# Side-chain edits in a minibinder against an S4 domain protein

The target was an RNA-binding S4 domain-containing protein from Petrotogaceae, and the sequence used may represent a single domain of it.

Target sequence: MRLDKFLMNSKIVKRRVLAHDLCEGGKVKKNEKILKPSYKLKENDLITIELANRVITIKIKENTSFEILKEHRK

Starting binder, 76 residues: STEEERDELLEVYSQIFREIKASGLEGEIDESMFNSIDDAFNDYDEDDEARNRRVLKRLRRLLRRLRRAFLKALRQ

Structure prediction before any mutation:
């Protein structure tokens, strides 16, 4: 699944355009590498997402479900 | 290609959304219009060329409607 589609479908962001802008703003990373909206998610990916008020780290699970591993407020 | 058009339409959506927010008019646009566009983009990512062509036609129509709704709100 594309990263931007996942971000909307998982309800981490409300709109496809917000997912797109989050990625284009360099706010979504794997191993300190910025991910493009078109990145194809893989099971066990560890993704760090910088949101407006918090930063979360998630692990991608089977069928693109996810588990929040870390969360802290900014 | 259909993939190129999808990316172009996402850019069009981004530009319209940015203009709506900059104008302070997001509350004047029916939320269902945004939901319909988001649902259509969700339908595209399937591995089905005929479906993707139909989805792109729908996206073009929905984005035209969104732009018209925005222009109407600007003129109030």
């Amino acid at each position: 699944m594309r990263l931007d589609k996942f971000l909307m479908n998982s309800k981490i962001v409300k709109r496809r355009v917000l997912a797109h802008d989050l990625c284009e703003g360099g706010k979504v990373k794997k191993n300190e590498k910025i991910l493009k909206p078109s990145y194809k998610l893989k099971e066990n990916d560890l993704i760090t997402i910088e949101l407006a008020n918090r930063v979360i780290t998630i692990k991608i699970k089977e069928n693109t479900s996810f588990e929040i591993l870390k969360e802290h407020r900014k | 290609s259909t993939e190129e058009e999808r990316d172009e339409l996402l850019e069009v959506y981004s530009q319209i959304f940015r203009e709506i927010k900059a104008s302070g008019l997001e509350g004047e646009i029916d939320e269902s219009m945004f939901n319909s566009i988001d649902d259509a983009f969700n339908d595209y990512d399937e591995d089905d060329e005929a479906r993707n062509r139909r989805v792109l036609k729908r996206l073009r129509r929905l984005l035209r409607r969104l732009r018209r709704a925005f222009l109407k709100a600007l003129r109030q």

The target site combined helical residues, including K5, M8, N9, R16, V17, L18, H20 and D21, with the loop residues R2, K14, R15 and K40. Helix 1 of the starting binder lay against target V17, L18 and H20, while helix 2 met K5, M8, N9 and the basic stretch K14 to R16.

All structures were computed, and binding changes reflect how a structure prediction model rated each interface, with nothing measured. In each round, a script edited the best design so far, called the incumbent.

## Round 1: Y13G+N35E+F41Y

Y13G+N35E+F41Y was predicted to be harmful. Binder Y13 and F41 had rested on target V17 and R16, and N35 had hydrogen-bonded to target R15. The variant could not be placed reliably. Glycine removes a packing ring and tends to weaken helices, a plausible but unisolated cause.

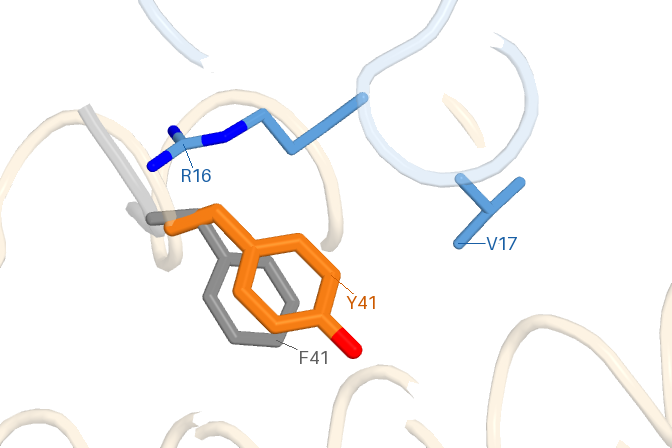
Binder edit F41Y near target R16 and V17, with the old side chain gray, the new one orange and target residues blue. Dashes in these pictures mark polar contacts in a single prediction; the discussion ignores those that don't recur across predictions.

## Round 2: D7P+F41V+D45L

With D7P+F41V+D45L, the modelled interface deteriorated sharply, and no dependable binding geometry emerged. Binder D7 had only grazed target R2, and loop residue D45 had no consistent partner. Proline may have disturbed helix 1, while valine offered less surface than F41 for covering target R16.

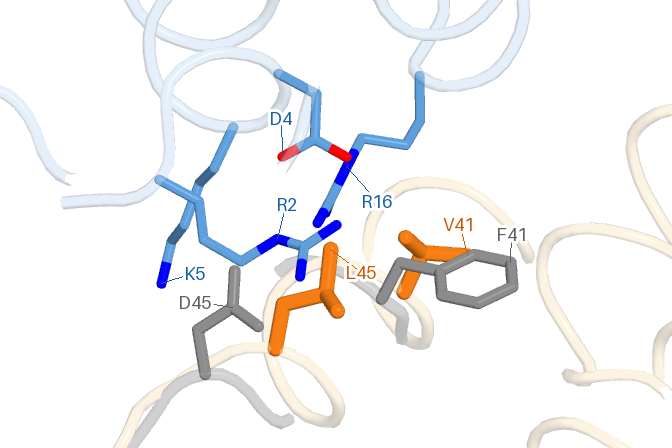
D45L and F41V, overlaid on the earlier pose, with target R2, D4, K5 and R16.

## Round 3: S14N+F34Y+F41P

S14N+F34Y+F41P was far inferior by the score, and its position on the target was uncertain. Binder S14 had lightly touched target V17, H20 and D21, and F34 had lain against target R15. Proline at 41 was a likely liability, since it removed the ring beside target R16 and cannot donate a helical backbone hydrogen bond.

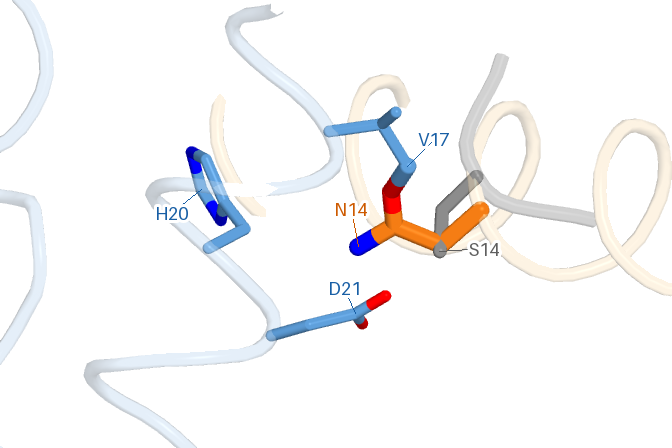
S14N beside target V17, H20 and D21.

## Round 4: L10S+F17I

L10S+F17I was predicted to bind much more weakly. Binder L10 had covered target H20, and F17 had covered target V17 and L18. Both replacements were smaller and may together have left helix 1 too little nonpolar surface, although the placement was too uncertain to confirm this.

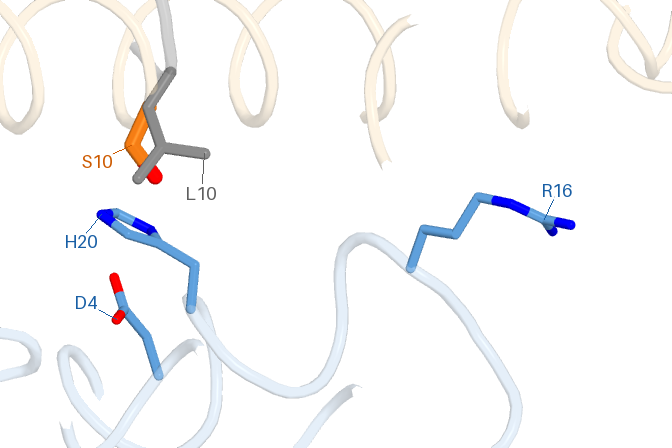
L10S with target D4, R16 and H20.

## Round 5: E31L+D38P

E31L+D38P was predicted to be severely damaging. Binder E31 had formed salt bridges with target K14 and R15. Binder D38 had paired with target R15, leaned on M8 and R15, and hydrogen-bonded to the R16 backbone. No reliable complex resulted, plausibly because two acids facing a basic patch were lost and a proline entered helix 2.

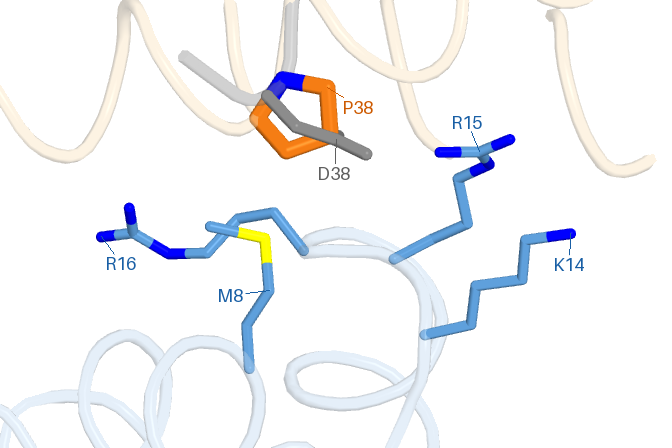
D38P, overlaid on the earlier pose, with target M8, K14, R15 and R16.

## Round 6: N35D

N35D alone was predicted to be harmless, with no clear gain. The binder's hydrogen bond to target R15 became a salt bridge. Aspartate is close to asparagine in shape and complements arginine in charge, but the added charge did not displace the starting design as incumbent.

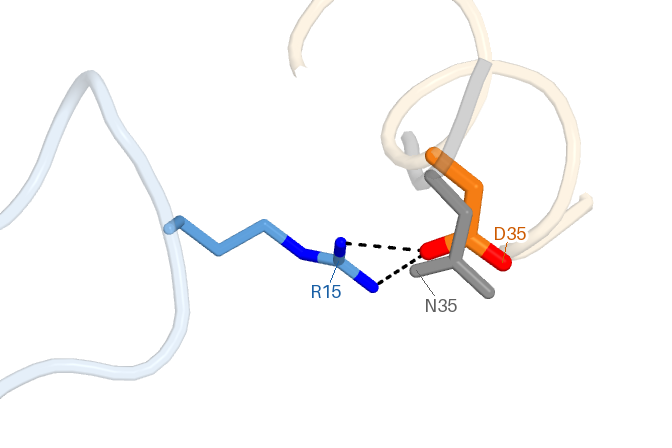
N35D next to target R15.

## Round 7: F17Y+F34L+N35D

The modelled interface improved with F17Y+F34L+N35D, which became the incumbent. Binder Y17 still covered target V17 and L18, L34 took over the packing against target R15, and D35 formed its salt bridge to that arginine. Because N35D alone had been neutral, the gain probably involved one or both ring replacements, though their unchanged partners did not reveal why.

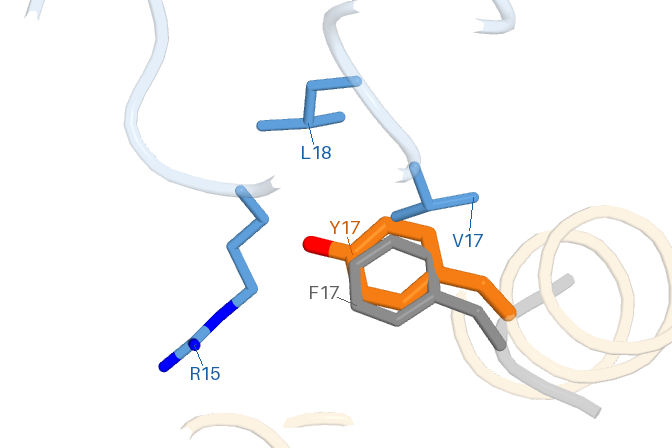
F17Y with target R15, V17 and L18.

## Round 8: L10N+S14Y+E49P

L10N+S14Y+E49P was predicted to be advantageous, and all three edits were carried forward. Binder position 10 exchanged packing on target H20 for hydrogen bonds to D4 and R16. Binder Y14 kept the serine's hydrogen bond to target D21 and spread over H20, D21 and E24, perhaps compensating for the leucine. Position 49, in binder helix 3, had no lasting target contact before or after.

Elsewhere, binder L34 gained a backbone hydrogen bond to target R15, and binder R6 moved away from the like-charged target R16. Binder Y17 and E31 lost their contacts with target L18 and K14, respectively. No single edit could be credited.

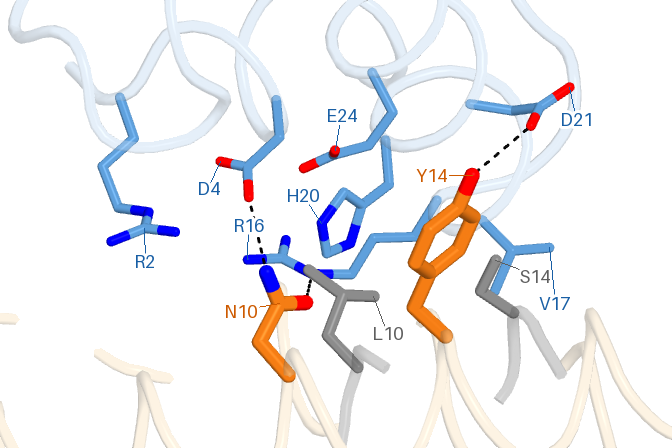
S14Y and L10N with target residues including D4, R16, H20, D21 and E24.

## Round 9: D35E+D38Y+N42Y

D35E+D38Y+N42Y was predicted to be very harmful and yielded no trustworthy placement. Binder D35 and D38 had both paired with target R15. Binder N42 had made a backbone hydrogen bond to target K5, packed against M8 and hydrogen-bonded to N9. Two bulky tyrosines may have crowded this region while also removing one of the acids.

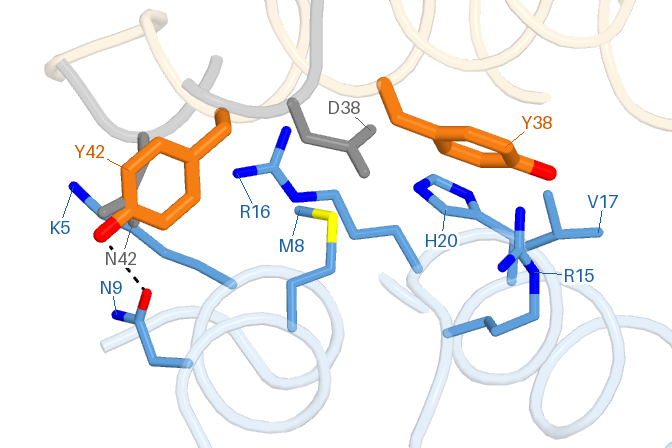
N42Y and D38Y with target residues including K5, M8, N9, R15 and R16.

## Round 10: N10L+E11Q+N42D

N10L+E11Q+N42D proved far inferior by the score. Binder L10 packed against target R16 and H20 in place of the asparagine's hydrogen bonds, and Q11 kept the glutamate's bond to target H20. Binder D42 formed a salt bridge with target R16 but gave up K5, M8 and N9, and binder L34 lost its backbone bond to target R15. The new ion pair may have been a poor trade for the contacts of N42.

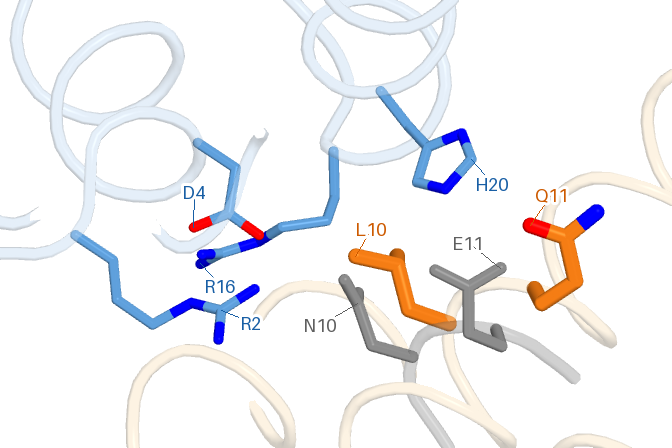
N10L and E11Q with target R2, D4, R16 and H20.

## Round 11: R6L+N10L

R6L+N10L was predicted to bind more tightly and became the incumbent. Binder L6 kept the packing against target R2 without placing a positive charge beside it, which probably relieved repulsion. Binder L10 returned to target H20, giving up hydrogen bonds to D4 and R16.

Binder E3 gained salt bridges to target R2 and K40, and D38 regained packing on target R15. Binder Y14 lost target E24, and L34 lost its backbone bond. The two edits were not separated, but the result suggested that N10L had not driven the loss in round 10.

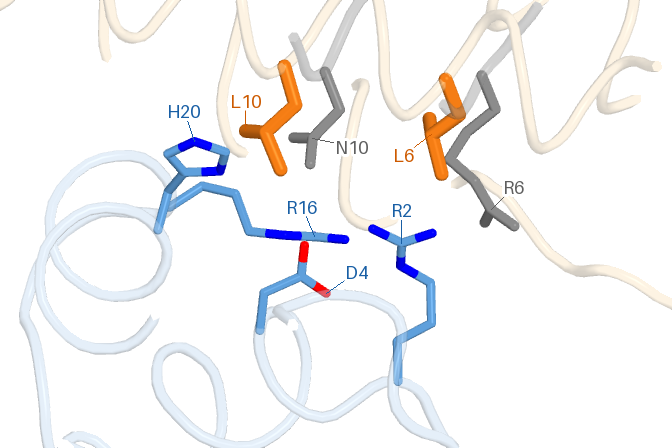
N10L and R6L with target R2, D4, R16 and H20.

## Round 12: E11Q

E11Q was predicted to be tolerated, leaving the ranking about level and the incumbent in place. Either side chain at binder position 11 hydrogen-bonded to target H20, so the charge appeared dispensable. With round 11, this pointed to N42D as the likeliest source of harm in round 10.

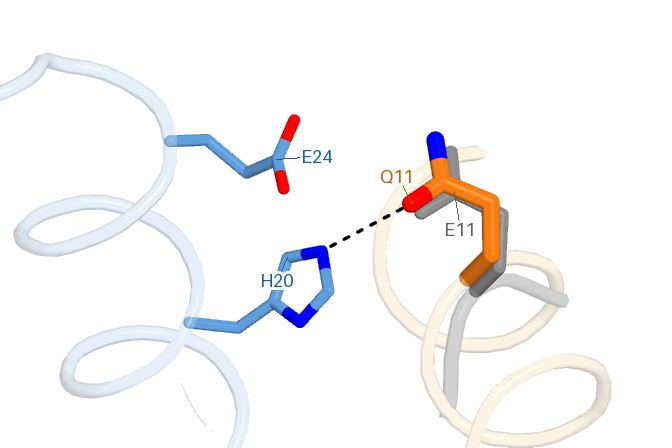
E11Q near target H20 and E24.

## Round 13: E3L

The modelled interface deteriorated with E3L. Binder E3 had bridged target R2 and K40, whereas leucine only brushed R2, and binder L6 also lost its hold on that arginine. This single edit suggested that an acid suited the two basic residues better than a nonpolar side chain did.

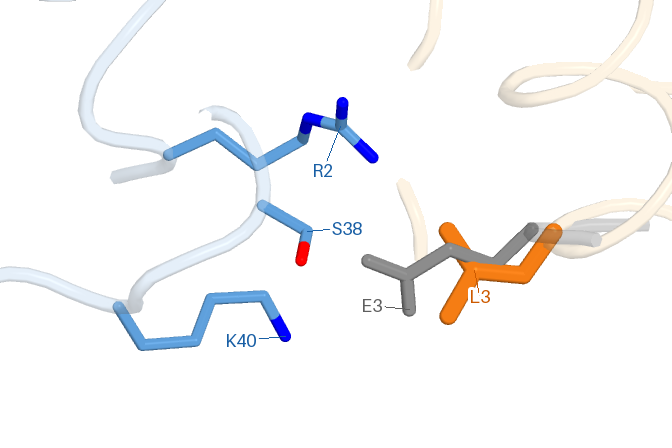
E3L with target R2, S38 and K40.

## Round 14: D7H+E11N+D38Y

D7H+E11N+D38Y was predicted to be highly damaging, with no well-defined complex. In the incumbent, binder D7 paired with target R2, E11 bonded to target H20, and D38 engaged target M8 and R15. Loss of the acids facing the two arginines was a plausible cause. Every replacement of D38 had accompanied a large decline, though always alongside other edits.

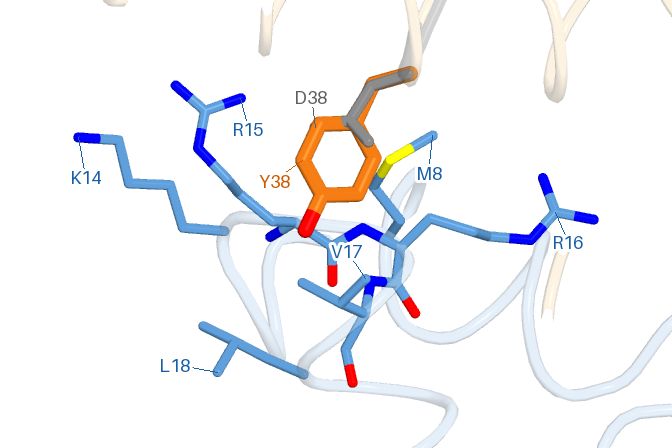
D38Y, overlaid on the earlier pose, with target M8 and K14 to L18.

## Round 15: E31G+N42V+E46D

Much weaker binding was predicted for E31G+N42V+E46D. Glycine at binder position 31 reduced a salt bridge with target R15 to a marginal touch. Binder V42 kept the backbone bond to target K5 but lost M8 and N9. Loop position 46 retained its salt bridge to target K40, making the two helix 2 edits the likelier causes.

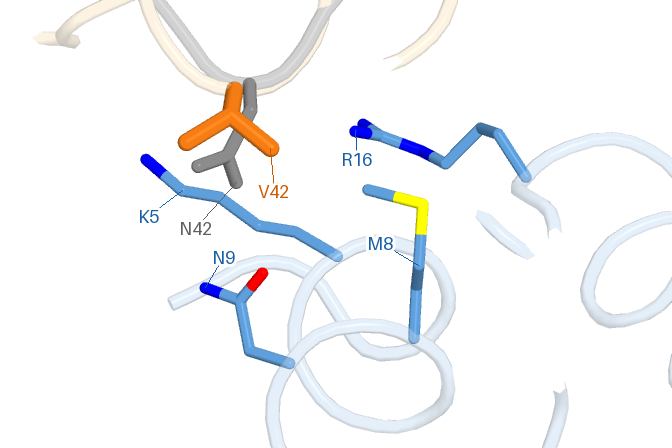
N42V with target K5, M8, N9 and R16.

## Round 16: E3D+N42E

E3D+N42E was markedly inferior by the score. Binder D3 lost both salt bridges and only skimmed target K40, suggesting that the shorter acid lacked reach. Binder E42 paired with target K5 and still bonded to N9, but lost the M8 packing. Backbone bonds from binder positions 42 and 44 to target K5 disappeared, and renewed packing of binder Y14 on target E24 did not compensate.

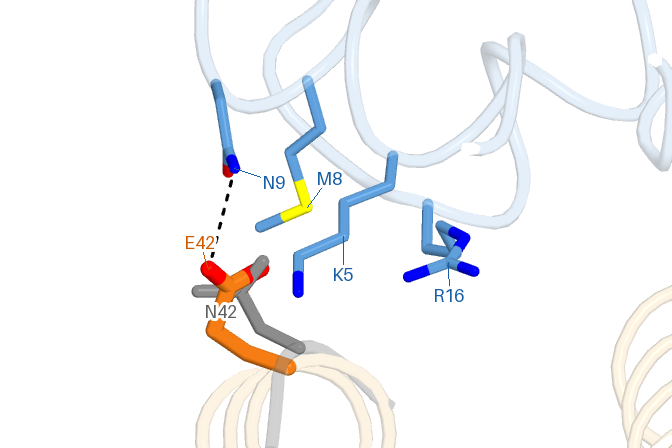
N42E with target K5, M8, N9 and R16.

## Round 17: E3Y

E3Y was predicted to be harmful. The binder's tyrosine packed against target R2 and K40 and hydrogen-bonded to R2, but could not form the salt bridges. Binder Y14 gained target E24, while F41 lost target R16 and Y44 lost its backbone bond to target K5. As with leucine, an uncharged side chain appeared to be a poor substitute for E3.

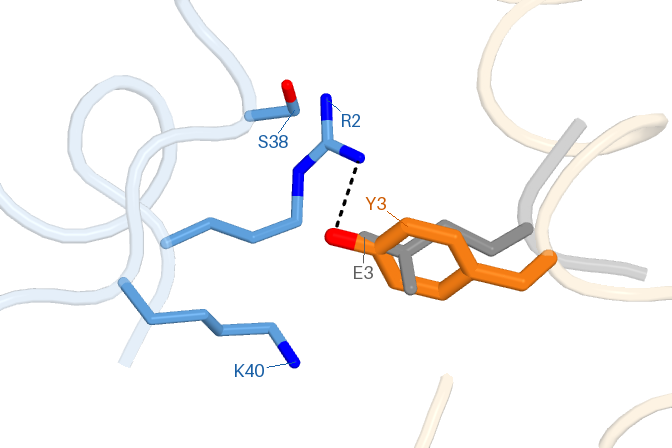
E3Y with target R2, S38 and K40.

## Round 18: Y14S

Y14S was predicted to be helpful and gave a new incumbent. The restored binder serine kept the hydrogen bond to target D21 while shedding the ring's packing on V17, H20 and D21. Binder E31 recovered its salt bridge to target K14, and F41 gained a backbone bond to target R16. Tyrosine had arrived when position 10 was asparagine; with leucine back on target H20, a smaller residue may have let the binder seat better.

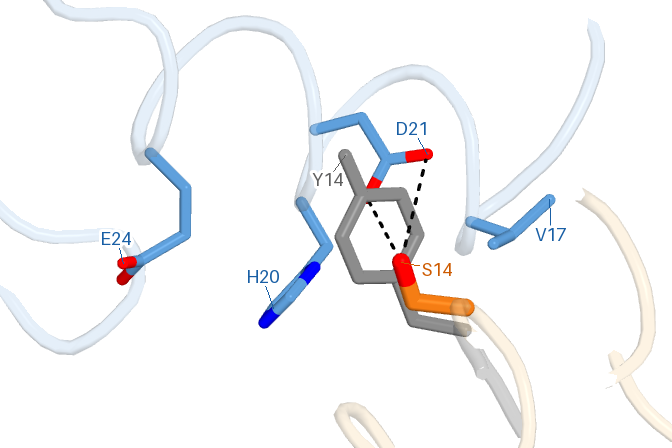
Y14S with target V17, H20, D21 and E24.

## Round 19: Y13V+F41E+N42D

With Y13V+F41E+N42D, the modelled interface deteriorated greatly, and the binder could not be positioned with confidence. The edits removed the rings covering target V17 and R16, along with the asparagine that met target K5, M8 and N9. Extra negative charge apparently could not replace that fit, even on a basic surface.

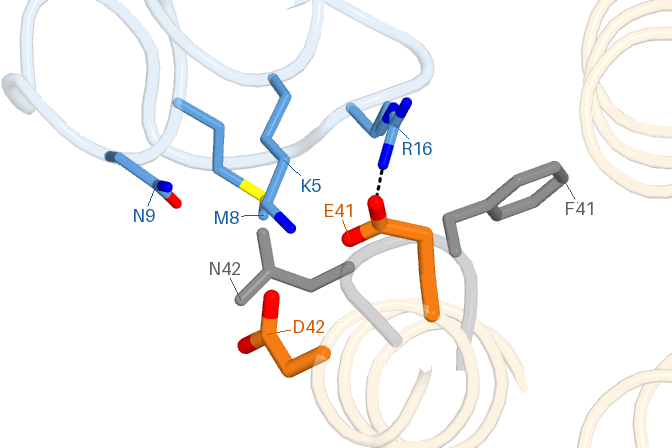
N42D and F41E with target K5, M8, N9 and R16.

## The final design

The round 18 design was the best overall. It was far superior to the start by the score, and its interface was predicted with confidence. It carried R6L+F17Y+F34L+N35D+E49P, with positions 10 and 14 back at their original residues.

Final sequence: STEEELDELLEVYSQIYREIKASGLEGEIDESMLDSIDDAFNDYDEDDPARNRRVLKRLRRLLRRLRRAFLKALRQ

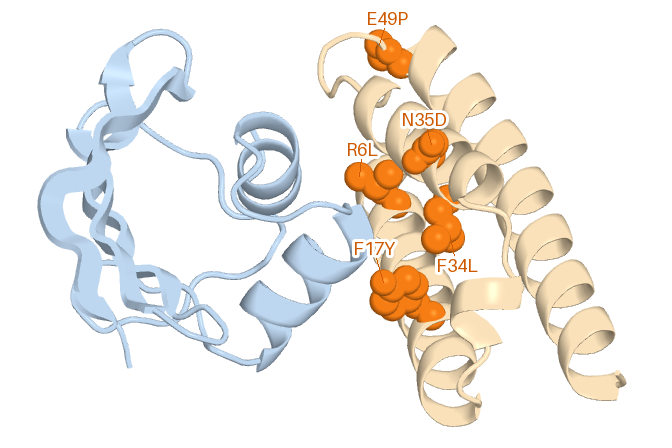
The final complex, with the target pale blue, the binder pale orange and side chains differing from the start as orange spheres.

## What the predictions favored at this target

The predictions favored acids facing the target's basic groups. Binder E3 reached target R2 and K40, and replacing it alone with leucine or tyrosine was unfavorable. Binder D7 also paired with target R2, beside an uncharged L6. Binder E31, D35 and D38 surrounded target R15, although the charge at 35 brought no gain by itself.

Packing came from binder L10 on target H20, aromatic residues at 13 and 17 on the target V17 and L18 patch, L34 on target R15 and F41 on target R16. Binder position 14 favored a small hydrogen-bonding partner for target D21 when L10 was present, and position 11 accepted glutamate or glutamine. Asparagine at binder position 42 fitted target K5, M8 and N9, and every variant that replaced it fared much worse.

The predictions argued against proline or glycine within the two contacting helices, bulky residues at 38 and 42, and trading F41 or N42 for more charge. These warnings came from combined edits and were less certain than the single-edit results at positions 3, 11, 14 and 35.